# Design review: a minibinder against bacterial acylphosphatase

The starting design is a helical minibinder of 92 residues that rests its second and third helices against a bacterial acylphosphatase. All complexes described here are computer models, and the binding outcomes are predicted from them, not measured.

Target: MDEDRVTVGVTVAGRVQGVGFRAWTKAEAETLGLSGRVWNDADGTVGAILAGAPRAVQEMVDRLRKGPPSARVDTVDTQPMQDDPEPGFDVTN

Starting design: SRREERALERVREIFREEMNERFEEVFDEVADDVVIIYRRFVEENGASEENLEKLFEEILEFLKENYGEYLKIDEKVAKKIFLYARILLEEL

Predicted complex (target, then binder):
């Protein structure tokens, strides 16, 4: 069961706040069946936790490298996590 | 900030009719994004009321581009977005 499901923490840097990034991320994550959350950090980055099937998580990370149309994504950093978010994908802050 | 909270309270009231649909789901993130847009706007243009129309147009275009699936923008809602721009200039 756990090998069919991974959790990854993500930090997105660039011109990524004030561009609809969080709503876009939630919509994409829901389409991929992912659980987790997305938020703005005070340092200007967008943070996320993505949990679900490994292929869906990787696809979401790939989409984050592009972002919504108004964003300019400079980097996407990921780290494995042990968290097991509740079902659903939320914008938090 | 207290100023942002006061602005948010006023904005929730003017969009009360829209809060029963998908817009409510994203409203808090919309409000955060709009504050960021406002602060960039002020850095570039100043906070003068003479810039109200330009600020309105920037917020309107942002909402159309990024939140059009969550908020149907007809003339009634565009007037509410104009009031939103005014609230930002008054409170922030």
């Amino acid at each position: 069961m756990d090998e069919d499901r991974v959790t990854v923490g993500v930090t997105v840097a660039g011109r990524v706040q004030g561009v609809g990034f969080r709503a876009w991320t939630k919509a994409e994550a829901e389409t991929l069946g992912l659980s987790g959350r997305v938020w703005n950090d005070a340092d200007g980055t967008v943070g996320a936790i993505l949990a679900g099937a490994p292929r869906a998580v990787q696809e979401m990370v790939d989409r984050l490298r592009k972002g919504p149309p108004s964003a300019r994504v400079d980097t996407v950093d990921t780290q494995p996590m042990q968290d097991d978010p509740e079902p659903g994908f939320d914008v938090t802050n | 900030s207290r100023r942002e909270e006061r602005a948010l309270e006023r904005v929730r009231e003017i969009f009360r009719e829209e809060m029963n649909e998908r817009f409510e789901e994203v409203f808090d993130e919309v409000a955060d994004d709009v504050v960021i847009i406002y602060r960039r706007f002020v850095e570039e243009n100043g906070a003068s009321e003479e810039n109200l129309e330009k600020l309105f147009e920037e917020i309107l275009e942002f909402l159309k581009e990024n939140y059009g699936e969550y908020l149907k923008i007809d003339e009634k809602v565009a007037k509410k977005i104009f009031l939103y721009a005014r609230i930002l200039l008054e409170e922030l």

The binder sits over the target loop from Gln17 to Gly20 and the helix that follows. On binder helix 2, Asp33 hydrogen-bonds to the backbone of target Gly18 and Gly20, and both Asp33 and Asp32 form salt bridges with target Arg22. Binder Glu29 makes a backbone hydrogen bond with that arginine and lies against target Ala23 and Val91. Further along, binder Ile36 covers target Gln17 and Gly18, while binder Arg40 leans on target Arg15 despite their shared charge. From helix 3, binder Phe62 meets target Val19, and binder Tyr67 meets target Gly20 and Ala23.

Mutations always refer to the binder. Each mutant is made from and compared with the baseline, the best design so far.

1. With E29D+D33A+E65R, predicted affinity falls sharply, and no reliable pose emerges. Alanine cannot supply the hydrogen bonds or salt bridge of binder Asp33, a likely cause, although shortening binder Glu29 and reversing a charge near target Pro69 may contribute.

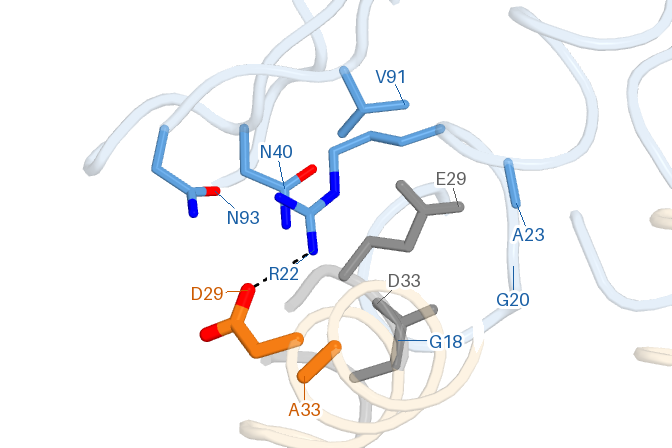
E29D and D33A near target Gly18, Gly20, Arg22 and Val91, with old side chains gray, new ones orange and target residues blue. The close-ups each come from a single predicted structure, whose polar contacts are dashed; only those that persist from model to model count as bonds in the text.

2. D33K+R40E+N66E also brings a large fall in predicted affinity, leaving the binder's placement uncertain. R40E could in principle attract target Arg15, but D33K puts a positive charge beside target Arg22, which probably outweighs any benefit.

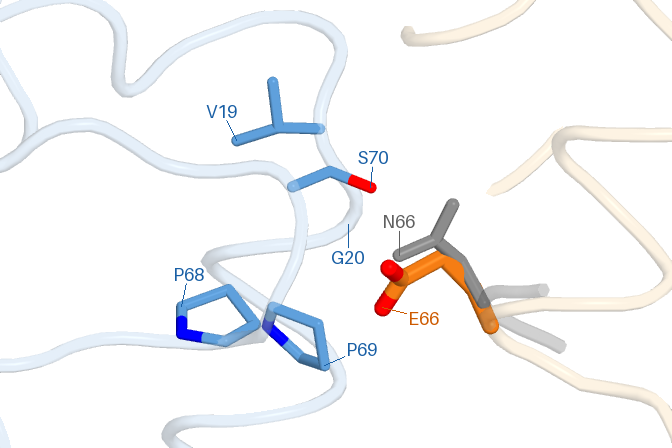
N66E laid onto the baseline pose, near target Val19, Gly20 and Ser70.

3. Predicted affinity falls steeply for R40K+F62L+Y67Q, which has no dependable pose. Lysine preserves the charge at binder position 40, so suspicion rests more on losing the two aromatic rings that cover target Val19, Gly20 and Ala23.

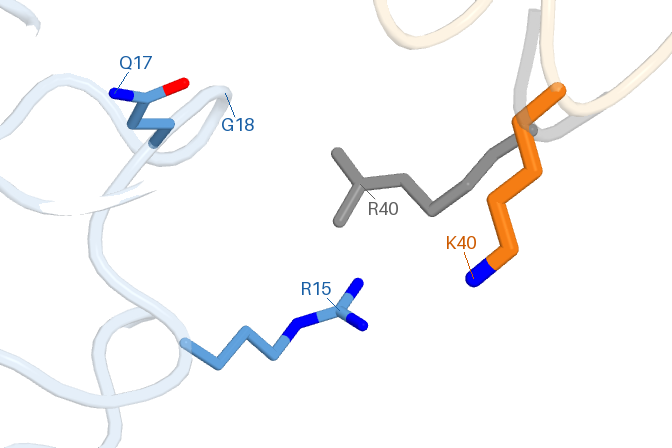
R40K laid onto the baseline pose, beside target Arg15, Gln17 and Gly18.

4. D32Y+F62P+Y67A sends predicted affinity far below the baseline, and the model cannot settle the complex. The same two rings go, along with an acid paired with target Arg22. Proline may also distort binder helix 3.

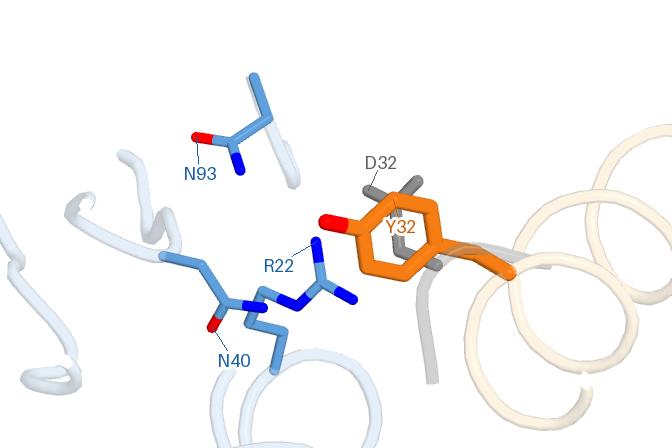
D32Y overlaid on the baseline pose, near target Arg22, Asn40 and Asn93.

5. For V26M+R40Y+Y67F, predicted affinity falls heavily and the pose is unresolved. Y67F removes only a hydroxyl, so replacing the arginine beside target Arg15, or adding bulk near target Ala23, may matter more.

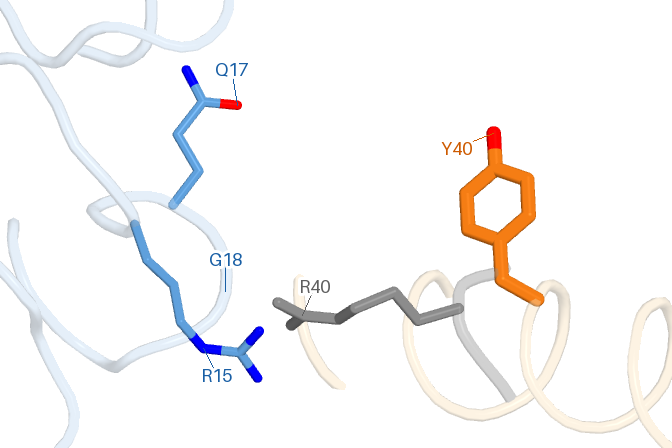
R40Y overlaid on the baseline pose, with target Arg15, Gln17 and Gly18.

6. A large fall in predicted affinity follows D32L+R40M+Y67L, again without a trustworthy pose. Methionine removes the repulsion from target Arg15, but any relief appears insufficient when a salt bridge to target Arg22 and the ring over target Ala23 go too.

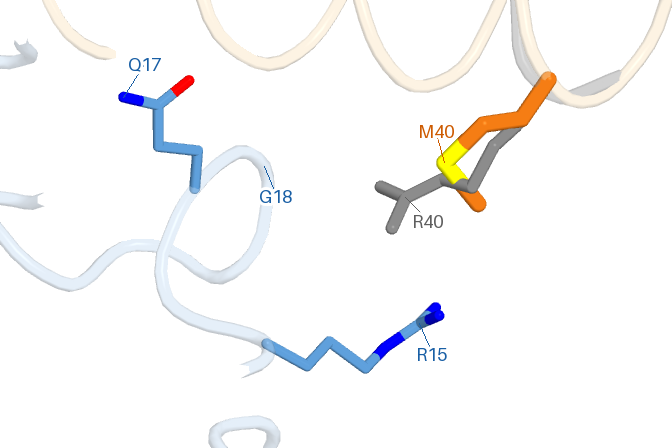
R40M placed on the baseline pose, near target Arg15, Gln17 and Gly18.

7. D33L+R40Q+Y67T makes predicted affinity fall sharply, with no clear placement of the binder. Leucine is close to aspartate in size but can neither bond to the target's glycine loop nor pair with its Arg22. That is a plausible cause, though the other mutations also alter contacting residues.

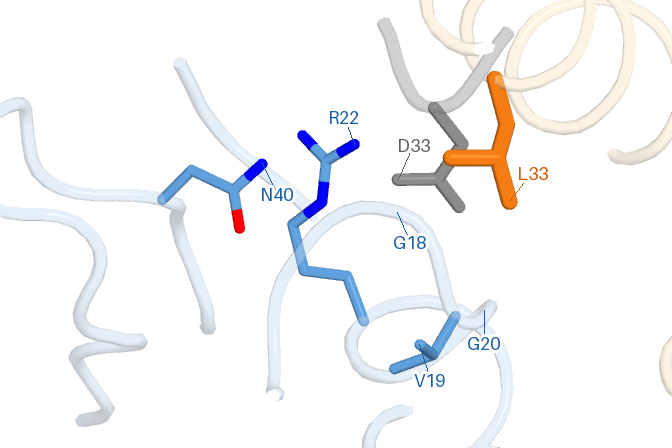
D33L placed on the baseline pose, among target Gly18, Val19, Gly20 and Arg22.

8. Under D32N+D33E+F62H, predicted affinity falls a long way and the pose becomes doubtful. One acid facing target Arg22 is neutralized, the other is lengthened, and the ring on target Val19 turns more polar. The site may need exact reach as well as charge.

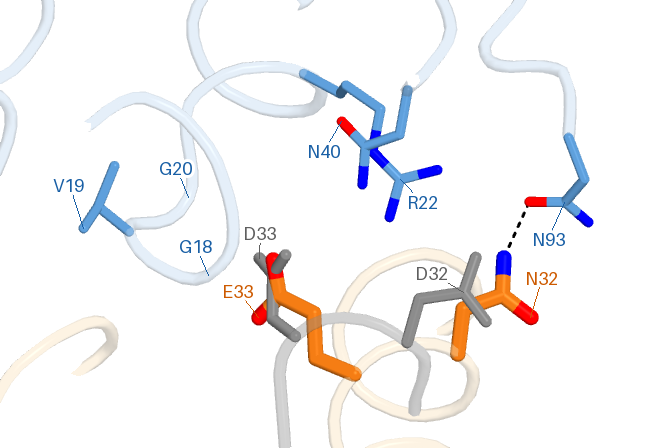
D33E and D32N with target Gly18, Val19, Gly20 and Arg22.

9. R40L+F62R+Y70E produces another steep fall in predicted affinity and no convincing complex. Charged side chains replace aromatic ones beside target Val19, Ala23 and Ala27, a nonpolar surface that probably offers little compensation for stripping water from a charge.

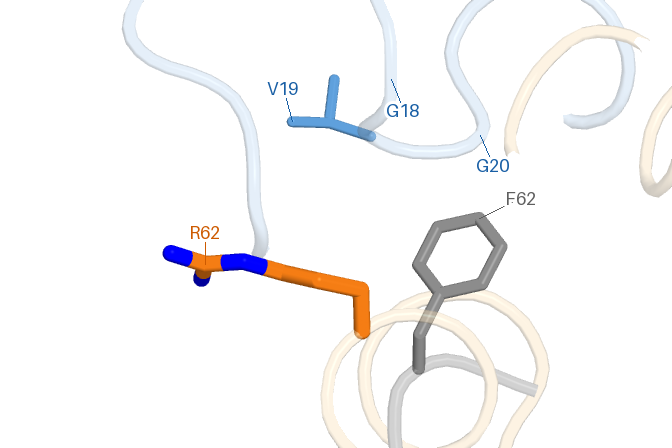
F62R beside target Gly18, Val19 and Gly20.

10. Predicted affinity falls greatly with E29D+I37T+N66R, and the binder finds no secure pose. Aspartate may fit less well than binder Glu29 against target Ala23 and Val91. The other two positions only graze the target, but their new side chains could disturb the fit around its glycine loop.

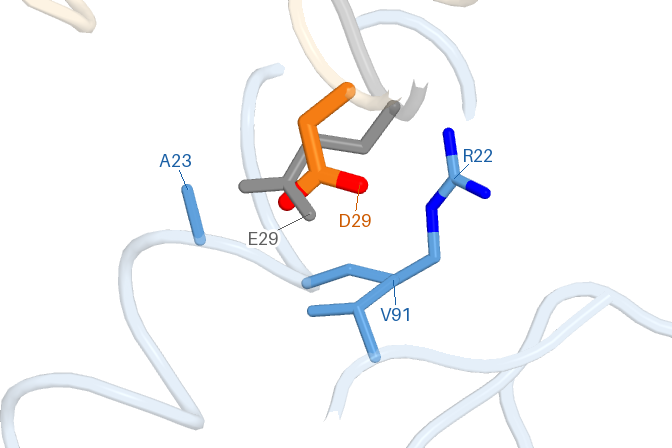
E29D laid onto the baseline pose, near target Arg22, Ala23 and Val91.

11. With E9R+V30I+E69L, predicted affinity rises, and this mutant becomes the baseline. None of these positions holds a steady target contact before or after, so the effect seems indirect. Binder Ile37 now rests on target Gly18, and binder Arg40 hydrogen-bonds to the backbone of target Gln17. Meanwhile, target Gly20 loses its bond to binder Asp33 and its contact with binder Tyr67, and binder Phe62 leaves target Val19. This exchange does not clearly explain the gain.

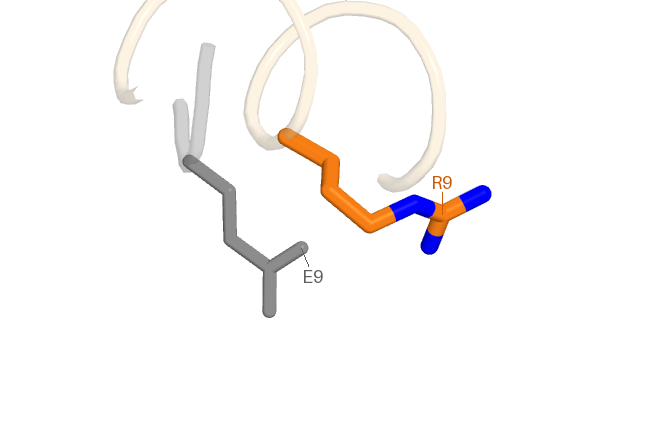
E9R, with no target residue close enough to be drawn.

12. For E29S+I37L, predicted affinity falls, so the baseline stands. Serine keeps the backbone hydrogen bond with target Arg22 but gives up target Val91, while leucine loses contact with target Gly18. Binder Arg40 also stops packing against target Arg15. Binder Glu25 gains a salt bridge to target Lys26 while approaching the like-charged target Glu30, apparently too little to repay the lost packing.

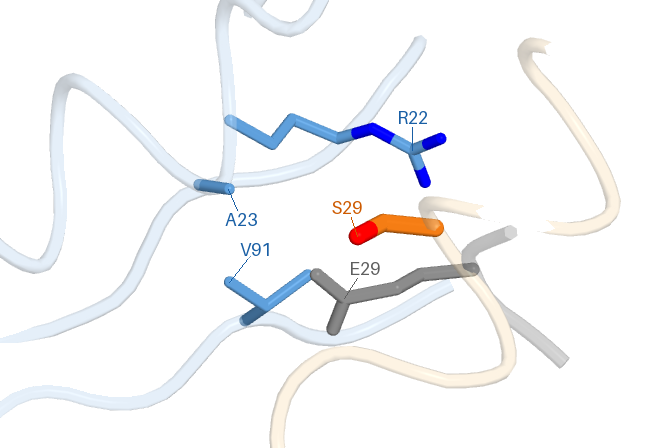
E29S near target Arg22, Ala23 and Val91.

13. Predicted affinity rises sharply with E29S+V34A+Y67I, and all three mutations carry forward. Binder Ser29 keeps the backbone bond and now nestles against target Arg22. Neither Ala34 nor Ile67 of the binder steadily touches the target, so the tyrosine's contact with target Ala23 is gone. New salt bridges join the binder's own Arg22 to target Glu30 and binder Glu25 to target Lys26, although Glu25 also nears target Asp90. Binder Asp32 loses its salt bridge, and binder Ile36 and Ile37 lose packing on target Gln17 and Gly18, respectively. The smaller side chains may together let the binder settle toward the target helix. Since E29S also appears in mutant 12, its value probably depends on context.

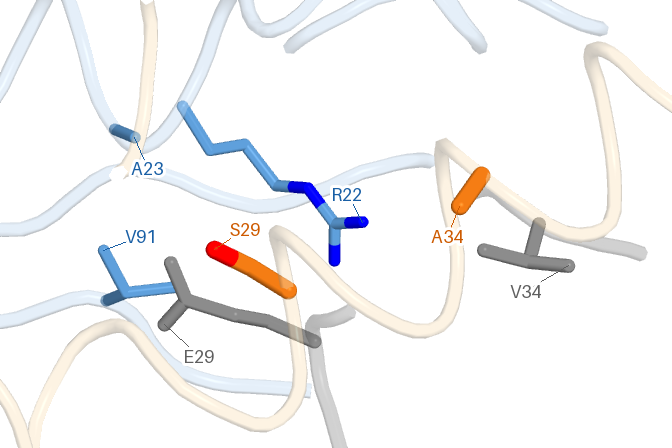
E29S and V34A, with target Arg22, Ala23 and Val91.

14. D33L+L69A+Y70P causes a large fall in predicted affinity, leaving no credible pose. In the baseline, binder Asp33 bonds to target Gly18, Gly20 and Arg22, and binder Leu69 rests on target Trp24. Binder Tyr70 hydrogen-bonds to the backbone of target Ala23 and Ala27. The mutant probably undermines both patches at once, and proline may disrupt helix 3.

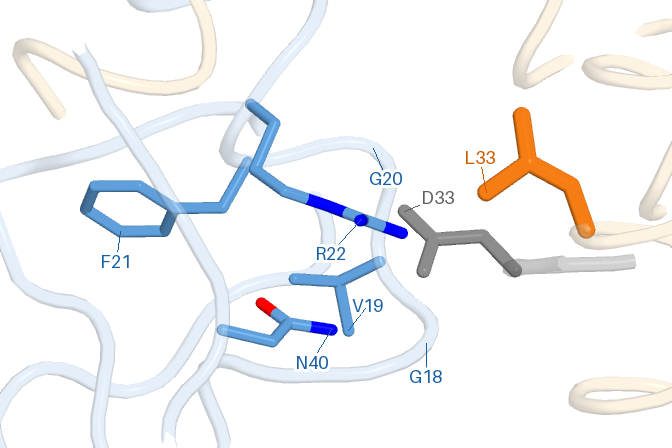
D33L overlaid on the baseline pose, near target Gly18, Gly20, Phe21 and Arg22.

15. With E17D+I67Y+L89M, predicted affinity falls far below the baseline. The restored tyrosine again covers target Gly20 and Ala23, and binder Asp32 regains its salt bridge. However, binder Val26 and Ser29 lose their packing against target Lys26 and Arg22, respectively. The ring may push the binder back toward its earlier seating, though indirect effects of the two mutations outside the interface cannot be excluded.

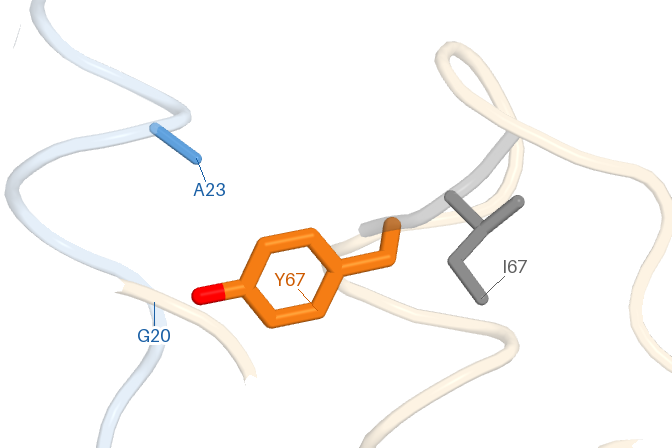
I67Y beside target Gly20 and Ala23.

16. I30N+F62D leads to a steep fall in predicted affinity and an undetermined pose. In the baseline, binder Ile30 covers target Ala23, and binder Phe62 covers target Val19 and Gly20. Polar replacements probably suit this patch poorly and may loosen the binder's own helix packing.

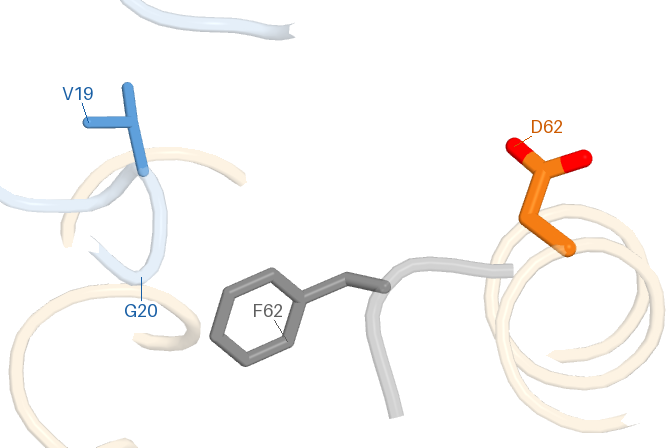
F62D placed on the baseline pose, beside target Val19 and Gly20.

17. Predicted affinity rises for I37L+A47S, which becomes the baseline. Leucine only brushes target Gly18, as isoleucine does, and binder position 47 lies in a loop with no lasting target contact. The contacts do not explain the improvement.

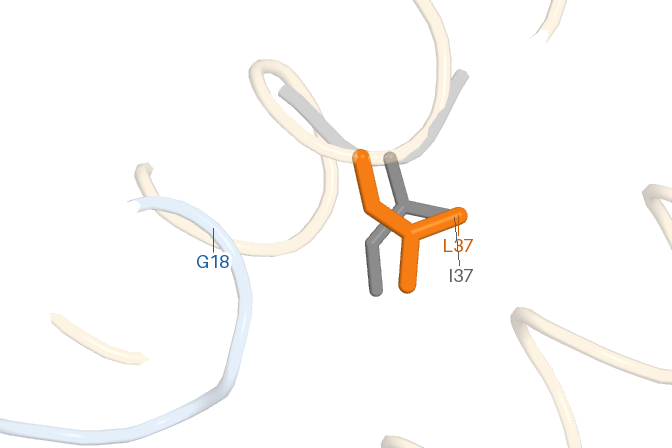
I37L near target Gly18.

The best design overall is mutant 17, which carries E9R+E29S+V30I+V34A+I37L+A47S+Y67I+E69L. Its predicted affinity is far above that of the starting design, and its interface is modeled with confidence.

Final design: SRREERALRRVREIFREEMNERFEEVFDSIADDAVILYRRFVEENGSSEENLEKLFEEILEFLKENIGLYLKIDEKVAKKIFLYARILLEEL

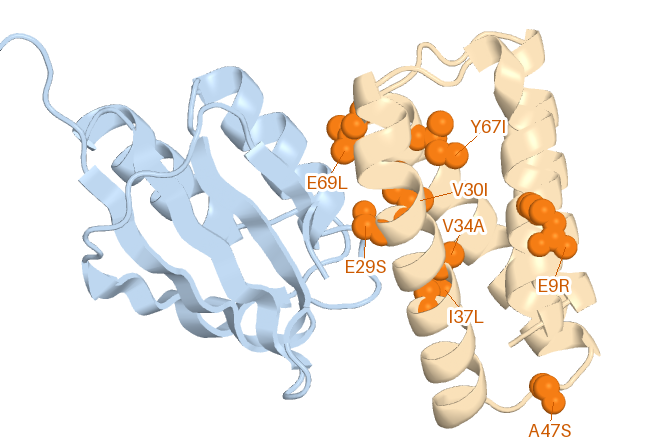
The whole final complex, with the target pale blue, the binder pale orange and side chains that differ from the start as orange spheres.

The predictions favor a short acid at binder position 33, where aspartate engages both the backbone of the target's glycine loop and its Arg22. They also favor phenylalanine at binder position 62, over target Val19 and Gly20, and arginine at binder position 40, bonding to the backbone of target Gln17. Every mutant replacing one of these fares much worse, although none changes that residue alone. Nearby, binder Ile36 covers the loop and binder Glu44 pairs with target Arg15.

Along the target helix, the favored pattern is nonpolar packing edged by complementary charges. Binder Val26, Ile30 and Leu69 cover target Ala23, Trp24, Lys26 and Ala27, and binder Tyr70 adds packing and hydrogen bonds to the target backbone. Binder Arg22 and Glu25 pair with target Glu30 and Lys26, respectively. Ser29, Ala34 and Ile67 are favored in the binder as a set, with no separate credit established.

The same predictions argue against polar or charged replacements at binder positions 30 and 62, proline in helix 3, and returning tyrosine to position 67 once that set is in place. Aspartate at binder position 29 is also suspect, whereas the salt bridge from binder Asp32 appears dispensable.